Student: The target is a NIPSNAP domain-containing protein from Actinomycetes, with this sequence: MPATTQVRTYTVREGLLDEWVRRWQEEIVPLRLKFGFCLGGAWIDRERHHFIWEISFEGPETFAERNRHYWDSPEREAMALNPEDYLLSTDVREVTRVY

The starting binder is a nanobody: EVQLLESGGGEVQPGGSLRLSCAASGFSVSSYHMSWYRQAPGKQREWVSVIFKSGGTHYAESVKGRFTISRDNAKNTLYLQMSSLRAEDTAVYYCAKEDFEYGDLTAYWGQGTLVTVKP

Folding the sequences together gives this model.
């Protein structure tokens, strides 16, 4: 059982959903994996402009601590991909798997 | 304390123009992405436009070419210049400060200013 799992639902700015998905796949995914995160499913709801994904972490540090390390890293800075340029809102929920 | 005060709304004829203002206090408008949203009666609030910290801008398709977002850093004020107004632009318009922390984006809202485009 993962120590911490989040389901994230992002509302993406009109016209930017396809670009967000492409950059998420090409840039965010590899770096998240390098930092020891596990990624579950990822989905779009095109009608609502939502991007939905699962991310988890199990390790000696908490999810929050590893997430801070990821965001503060030189590699994340050099990516030059700022989610706030694409997103109108985020909903981040810590979840427990039941199935 | 973050405060946002919208003004400049009113009644206008189709094809007319209005400029909305949002006076900000408690932060610098140049340090955050700043946005306009609107909410028509019986509809969900919808995003209209953003001005990025960098000064770049982006618009919803429904307002592209008709609305211009801008800011005056010396006055700490955000603007929305609206032209070629249509009946569907009738809504309460809200100014928003966008704040991003480690995967979470939140918005701080003003009270809104009503724009009515007469049929």
């Amino acid at each position: 059982m993962p120590a911490t799992t989040q389901v994230r639902t992002y509302t993406v700015r009109e016209g930017l959903l396809d670009e967000w998905v492409r950059r998420w796949q090409e840039e965010i995914v590899p770096l998240r994996l390098k930092f020891g995160f596990c990624l579950g499913g990822a989905w779009i709801d095109r009608e609502r402009h939502h991007f939905i994904w699962e991310i988890s972490f199990e390790g000696p540090e908490t999810f929050a601590e590893r997430n801070r390390h990821y965001w503060d890293s030189p590699e994340r800075e050099a990516m030059a991909l700022n989610p706030e340029d694409y997103l109108l809102s985020t909903d981040v929920r810590e979840v427990t798997r039941v199935y | 304390e973050v405060q946002l005060l919208e003004s400049g709304g009113g009644e206008v004829q189709p094809g007319g123009s209005l400029r909305l203002s949002c006076a900000a206090s408690g932060f610098s408008v140049s340090s955050y992405h700043m946005s306009w949203y609107r909410q028509a009666p019986g509809k969900q609030r919808e995003w209209v436009s953003v001005i990025f910290k960098s000064g770049g801008t982006h618009y919803a398709e429904s307002v592209k070419g008709r609305f211009t977002i801008s800011r005056d850093n010396a006055k700490n004020t955000l603007y929305l210049q609206m032209s070629s107004l249509r009946a569907e632009d009738t809504a309460v318009y809200y100014c928003a400060k966008e704040d991003f922390e480690y995967g979470d984006l939140t918005a701080y809202w003003g009270q809104g200013t009503l724009v009515t485009v007469k049929p």

How does it sit on the target?

Tutor: All the structures and effects here come from comparing computed models of the complex, and none is measured. Residues are numbered sequentially along each chain, with no antibody scheme.

The binder's V50, H58 and E98 gather around target R13, with E98 forming a salt bridge. Binder H33, F52 and K53 meet the target's acidic E84 and D85. In CDR3, F100 and Y102 lie against W71 on a target helix, while L105 reaches the strand carrying L88 and T90.

Student: In CDR2, V50 rests against target R13. What does V50W do?

Tutor: Computed binding goes down, so the starting design remains the baseline. The variant cannot be placed reliably on the target. Tryptophan may be too bulky for the space beside R13.

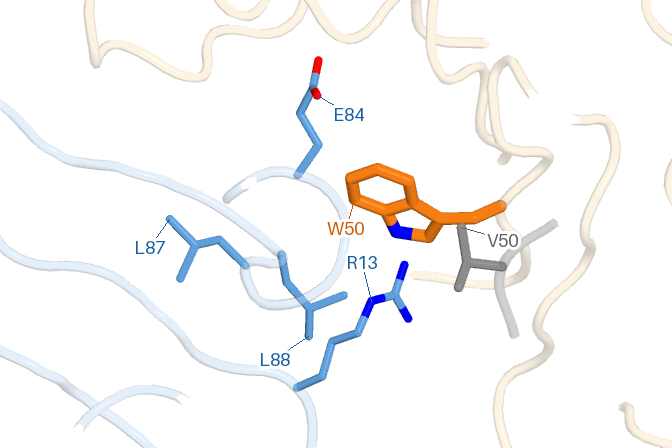
V50W near target R13, E84, L87 and L88, with the old side chain gray, the new one orange and target residues blue. Dashes in these pictures mark polar contacts in a single prediction; the description keeps to bonds found in a majority of the models.

Student: H33 in CDR1 touches target E84 and hydrogen bonds to D85. How about H33N?

Tutor: It comes out ahead in the prediction and becomes the baseline. N33 keeps the bond to D85 and adds one to the E84 backbone. Elsewhere, binder F52 gains contact with target R13, and binder L105 with S89 and T90. The smaller amide probably suits this polar spot and lets its neighbors settle closer.

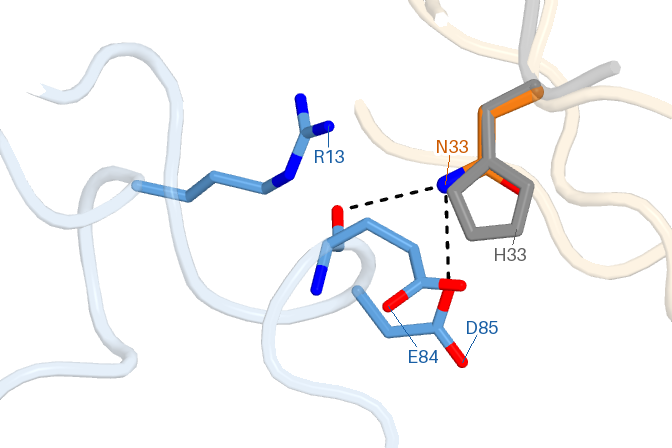
H33N beside target R13, E84 and D85.

Student: Y59 in CDR2 only grazes target E14. What happens with Y59H?

Tutor: The mutation is predicted to be harmless but brings no gain, and the baseline stays. H59 has no lasting contact with the target, which suggests that this side chain contributes little.

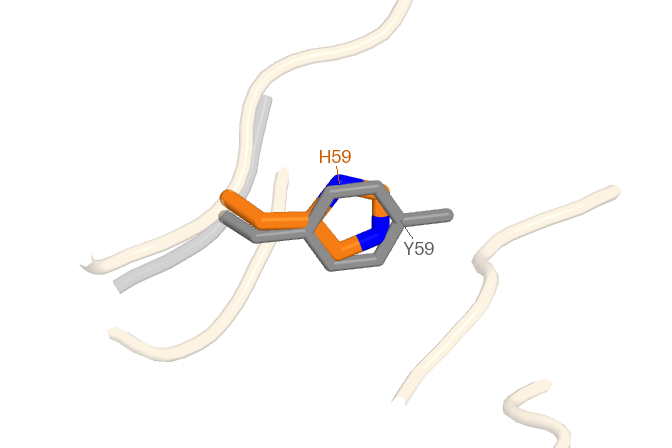
Y59H, with no target residue near enough to be drawn.

Student: Its neighbor H58 lies against target R13 and hydrogen bonds to the E14 backbone. And H58N?

Tutor: That is strongly disfavored by the calculation. No dependable pose emerges, so the reason is a guess: asparagine may be too short to reach E14, and it has no ring to lay against the arginine.

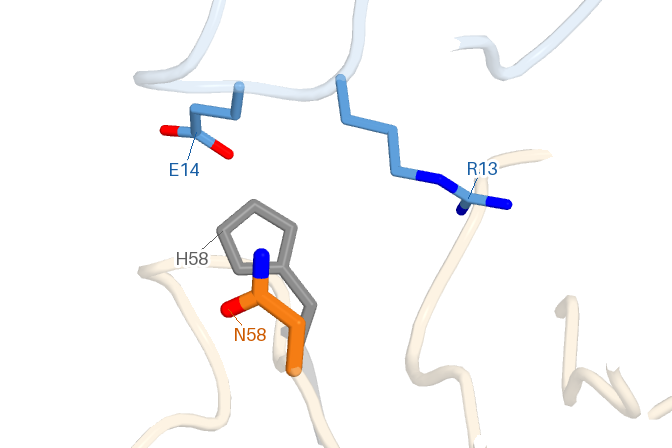
H58N with target R13 and E14.

Student: Back at binder V50, against target R13, what about V50Q?

Tutor: Computed binding drops sharply, and the binder's placement is uncertain. A longer, polar side chain may be a poor substitute for a compact hydrophobic one here.

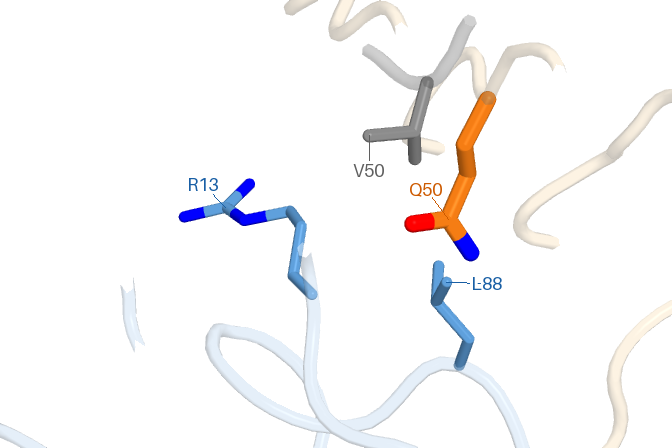
V50Q near target R13 and L88.

Student: D104 in CDR3 brushes target T90 and V92. How does D104Y fare?

Tutor: It is predicted to stabilize the complex, and joins H33N in the baseline. Y104 makes a firmer contact with V92. The ring plausibly covers this hydrophobic part of the strand better than a short, charged aspartate can.

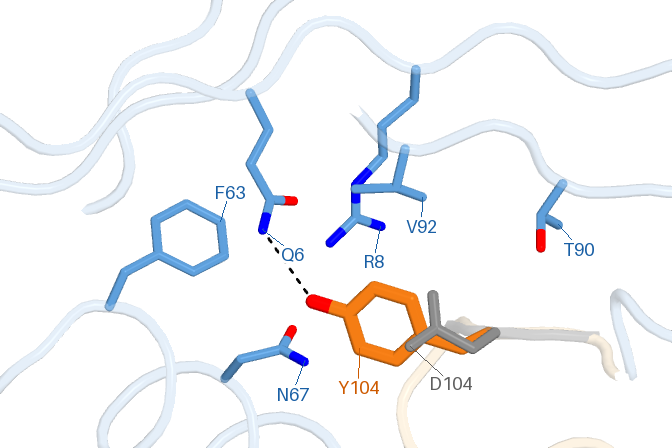
D104Y among target Q6, R8, F63, N67, T90 and V92.

Student: Y104 now sits on target V92, while binder L105 touches E84, L87, L88 and T90 and bonds to T90 through its backbone. What does Y104N/L105P do?

Tutor: The variant falls far behind in the prediction. N104 only skims T90. P105 lies along L87 through T90 but loses the hydrogen bond, as expected of a residue with no backbone NH. Binder F52 and H58 also leave target R13, and binder Y102 loses its backbone bond to N67. Either mutation could be responsible, or both.

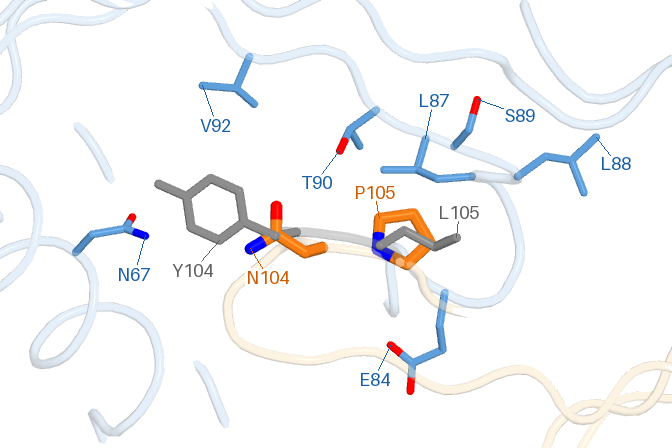
Y104N/L105P with target N67, E84, L87, L88, S89, T90 and V92.

Student: Binder Y102 lies against target R68, W71 and D72, hydrogen bonds to D72, and makes backbone bonds to N67 and W71. What if it changes along with Y104, the partner of V92, in Y102F/Y104E?

Tutor: The pair is predicted to be harmful. F102 keeps R68, W71 and the bond to N67, but loses D72 and the backbone bond to W71. E104 still reaches V92. The missing hydroxyl at 102 could matter, as could trading a ring for a charge at 104, and this variant cannot separate them.

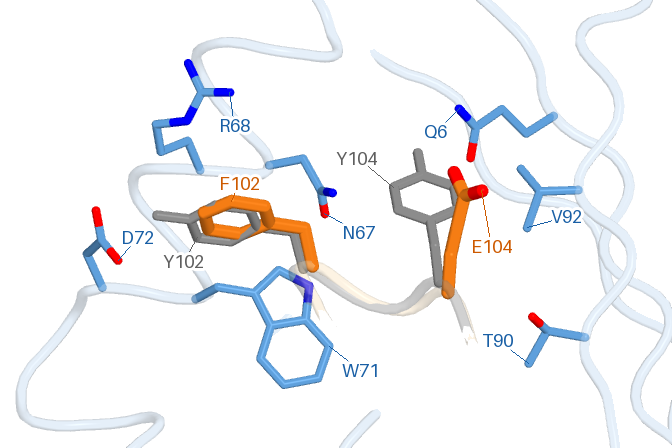
Y102F/Y104E near target Q6, N67, R68, W71, D72, T90 and V92.

Student: With Y102 on that helix and L105 on the strand around target T90, what about Y102R/L105V?

Tutor: Computed binding goes down steeply. R102 still touches R68 and W71 and forms a salt bridge with D72, but the bond to N67 is gone. V105 keeps the backbone bond to T90 while losing E84 and L87, and binder H58 leaves target R13. The new salt bridge apparently does not make up for the combined losses.

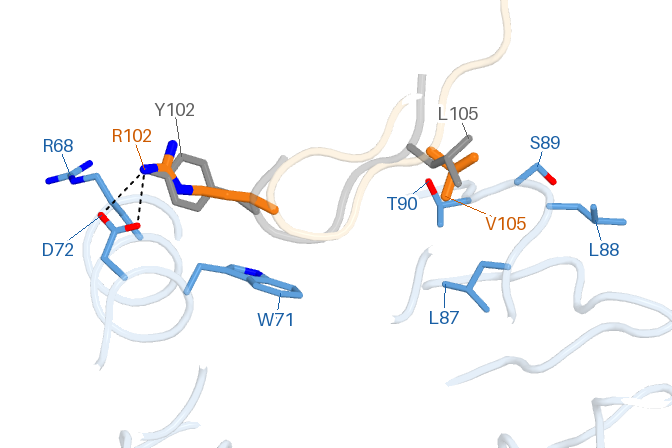
Y102R/L105V with target R68, W71, D72 and L87 through T90.

Student: F100 in CDR3 nestles against target W71, P83 and E84. How does F100N do?

Tutor: It is predicted to destabilize the complex severely, with no trustworthy pose from which to read contacts. Tryptophan and proline offer broad nonpolar surfaces, which a small amide probably covers poorly.

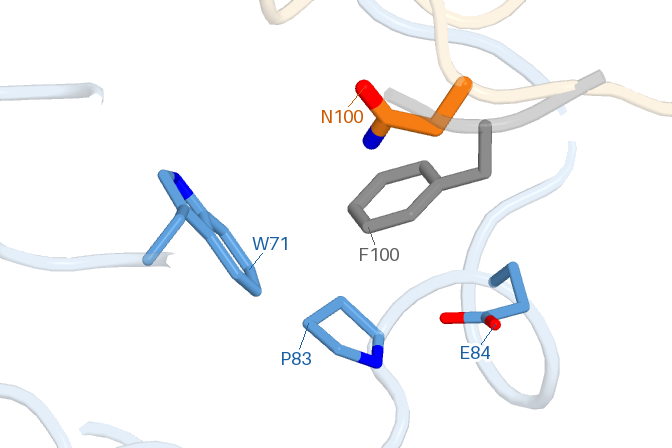
F100N laid onto the earlier design's pose, beside target W71, P83 and E84.

Student: Binder L105 contacts target E84, L87, L88 and T90. What does L105Y do by itself?

Tutor: The calculation strongly disfavors it. Y105 lies along L88, S89 and T90, keeps the backbone bond to T90 and adds a hydrogen bond to the L88 backbone. However, it gives up E84 and L87, and binder H58 loses target R13. The larger ring may shift the binder enough to disturb that other patch.

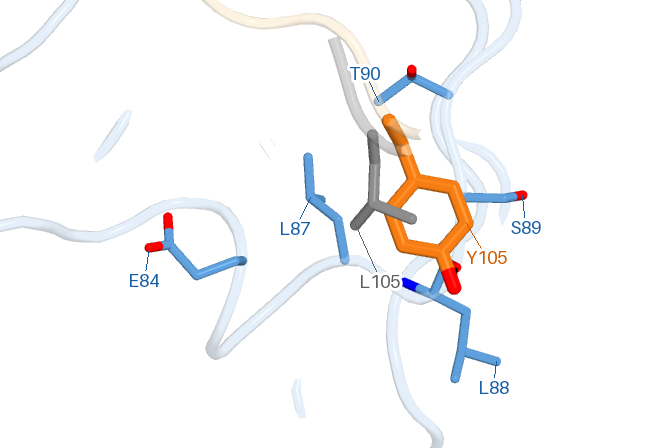
L105Y beside target E84 and L87 through T90.

Student: And V50I, at the binder's valine next to target R13?

Tutor: It comes out far behind in the prediction. I50 still touches R13, but binder F52 and H58 no longer do. Even one extra carbon may disrupt the arrangement around the arginine. All three replacements are larger than valine, though size alone does not explain why tryptophan costs the least.

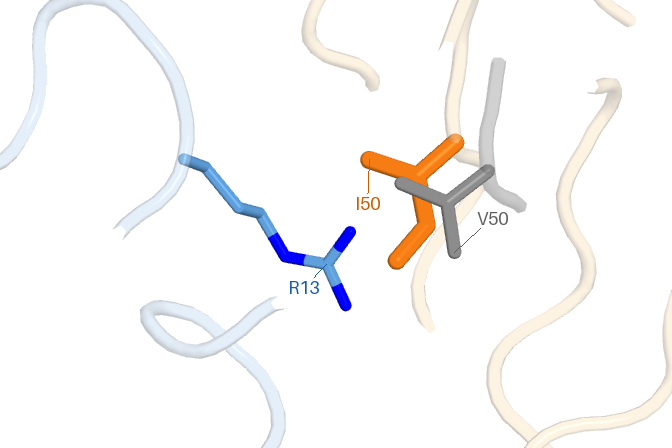
V50I against target R13.

Student: Binder H58 touches target R13 and L16 and bonds to the E14 backbone, while A107 in CDR3 has no regular partner. What about H58Y/A107L?

Tutor: Computed binding goes up, and both mutations enter the baseline. Y58 makes the same contacts as the histidine, and L107 just brushes target L88. A broader ring or a little more nonpolar surface might help, but the contacts do not clearly explain the gain or assign it to either mutation.

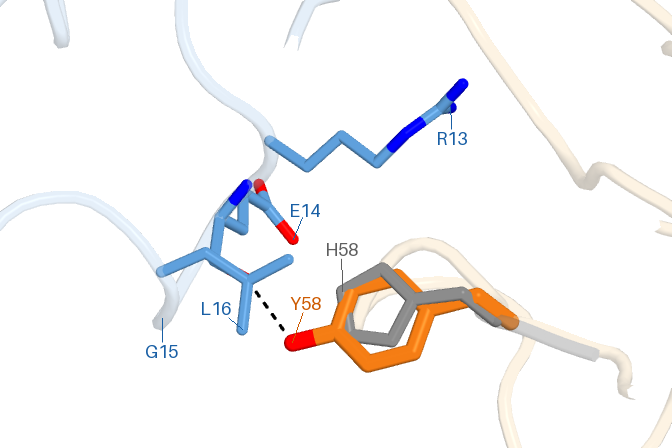
The H58Y mutation with target R13, E14, G15 and L16.

Student: F52 in CDR2 leans on target D85. What follows from F52Y?

Tutor: Computed binding is about unchanged, so the baseline keeps F52. Y52 stays against D85 and adds a hydrogen bond to its backbone, while binder W47 gains contact with target R13. The new bond may only repay the cost of taking the hydroxyl out of water.

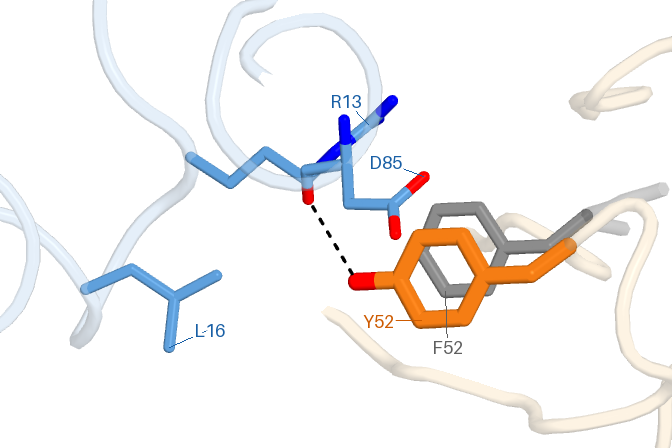
F52Y near target R13, L16 and D85.

Student: Binder K53 forms a salt bridge with target E84, and Y58 meets R13, E14 and L16. How does K53L/Y58H compare?

Tutor: It is disfavored by the calculation. L53 has no persistent target contact, whereas H58 keeps the tyrosine's partners. The lost salt bridge is a plausible cause, although the return to histidine may contribute too.

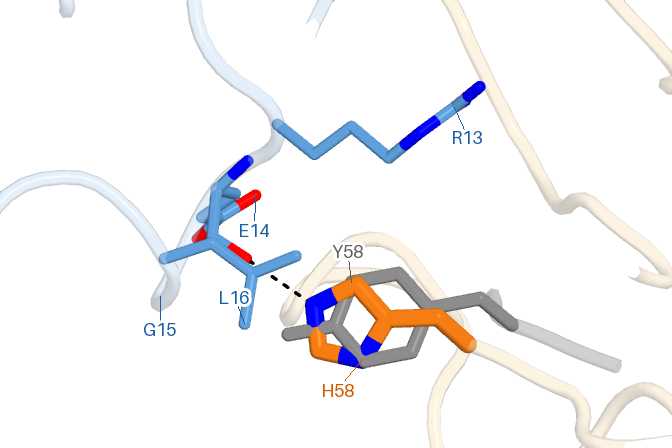
The Y58H mutation with target R13, E14, G15 and L16.

Student: Binder N33 hydrogen bonds to target D85 and the E84 backbone. What does N33K do?

Tutor: It is predicted to be very harmful, and the variant finds no convincing placement. Although the nearby target residues are acidic, lysine may be too long to reproduce asparagine's close hydrogen bonds.

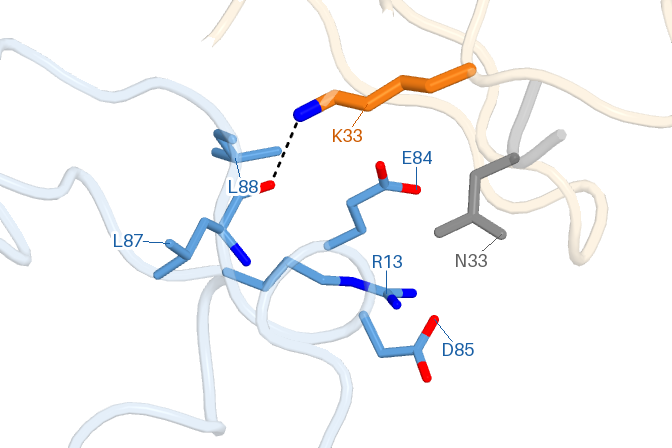
N33K among target R13, E84, D85, L87 and L88.

Student: What about F100H, where the binder's phenylalanine covers target W71, P83 and E84?

Tutor: Computed binding falls a long way. H100 retains W71 and E84 but loses P83. Taken with F100N, this suggests that the site needs a large hydrophobic face, which a smaller, more polar ring does not supply.

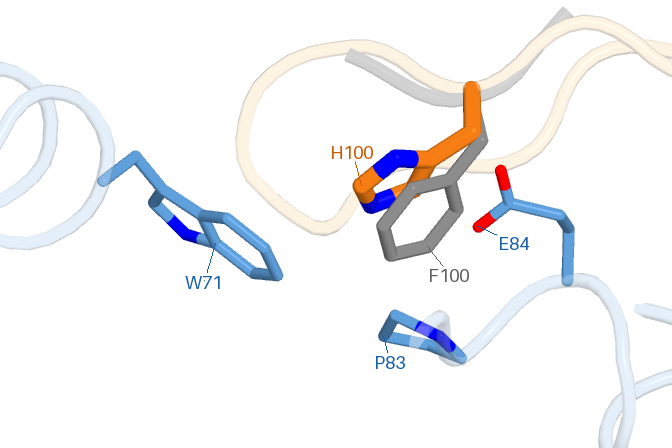
F100H beside target W71, P83 and E84.

Student: Which design is best overall?

Tutor: The one carrying H33N/H58Y/D104Y/A107L, which comes out far ahead of the start in the prediction and has a confidently modelled interface. In that model, Y104 also hydrogen bonds to target Q6. Its sequence is: EVQLLESGGGEVQPGGSLRLSCAASGFSVSSYNMSWYRQAPGKQREWVSVIFKSGGTYYAESVKGRFTISRDNAKNTLYLQMSSLRAEDTAVYYCAKEDFEYGYLTLYWGQGTLVTVKP

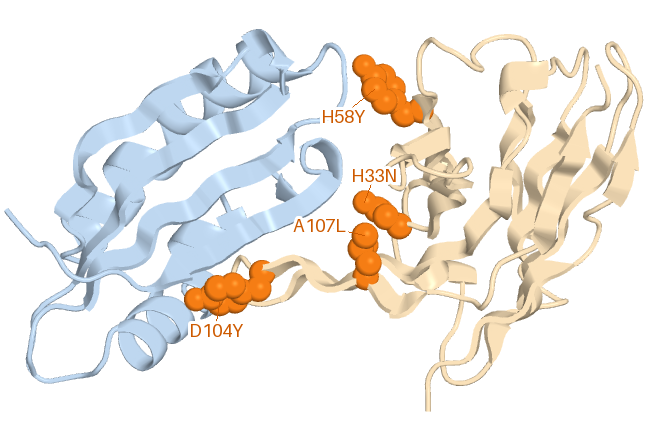
The whole final complex, with the target pale blue, the binder pale orange and the side chains that differ from the start as orange spheres.

Student: So what does this target want from a binder?

Tutor: Around target R13, the predictions favor a compact valine at binder position 50 and a ring at 58, with tyrosine preferred when accompanied by L107. At target E84 and D85, they favor a short hydrogen-bonding asparagine at 33 and probably the positive charge of K53. Position 52 accepts phenylalanine or tyrosine, and 59 tyrosine or histidine. Binder W47, E61 and E98 contact target L88, E14 and R13 respectively, but no variant tests them.

In CDR3, the predictions favor phenylalanine at 100 against target W71 and P83, tyrosine at 104 over V92, and leucine at 105 with its backbone bonded to T90. Tyrosine at 102 also appears to suit the helix around D72, though it changes only in pairs.

They argue against larger residues at 50, lysine at 33, asparagine at 58, smaller polar residues at 100, and tyrosine or probably proline at 105. An added hydrogen bond or salt bridge is no guarantee of better computed binding, especially when the packing around target R13 is lost in exchange.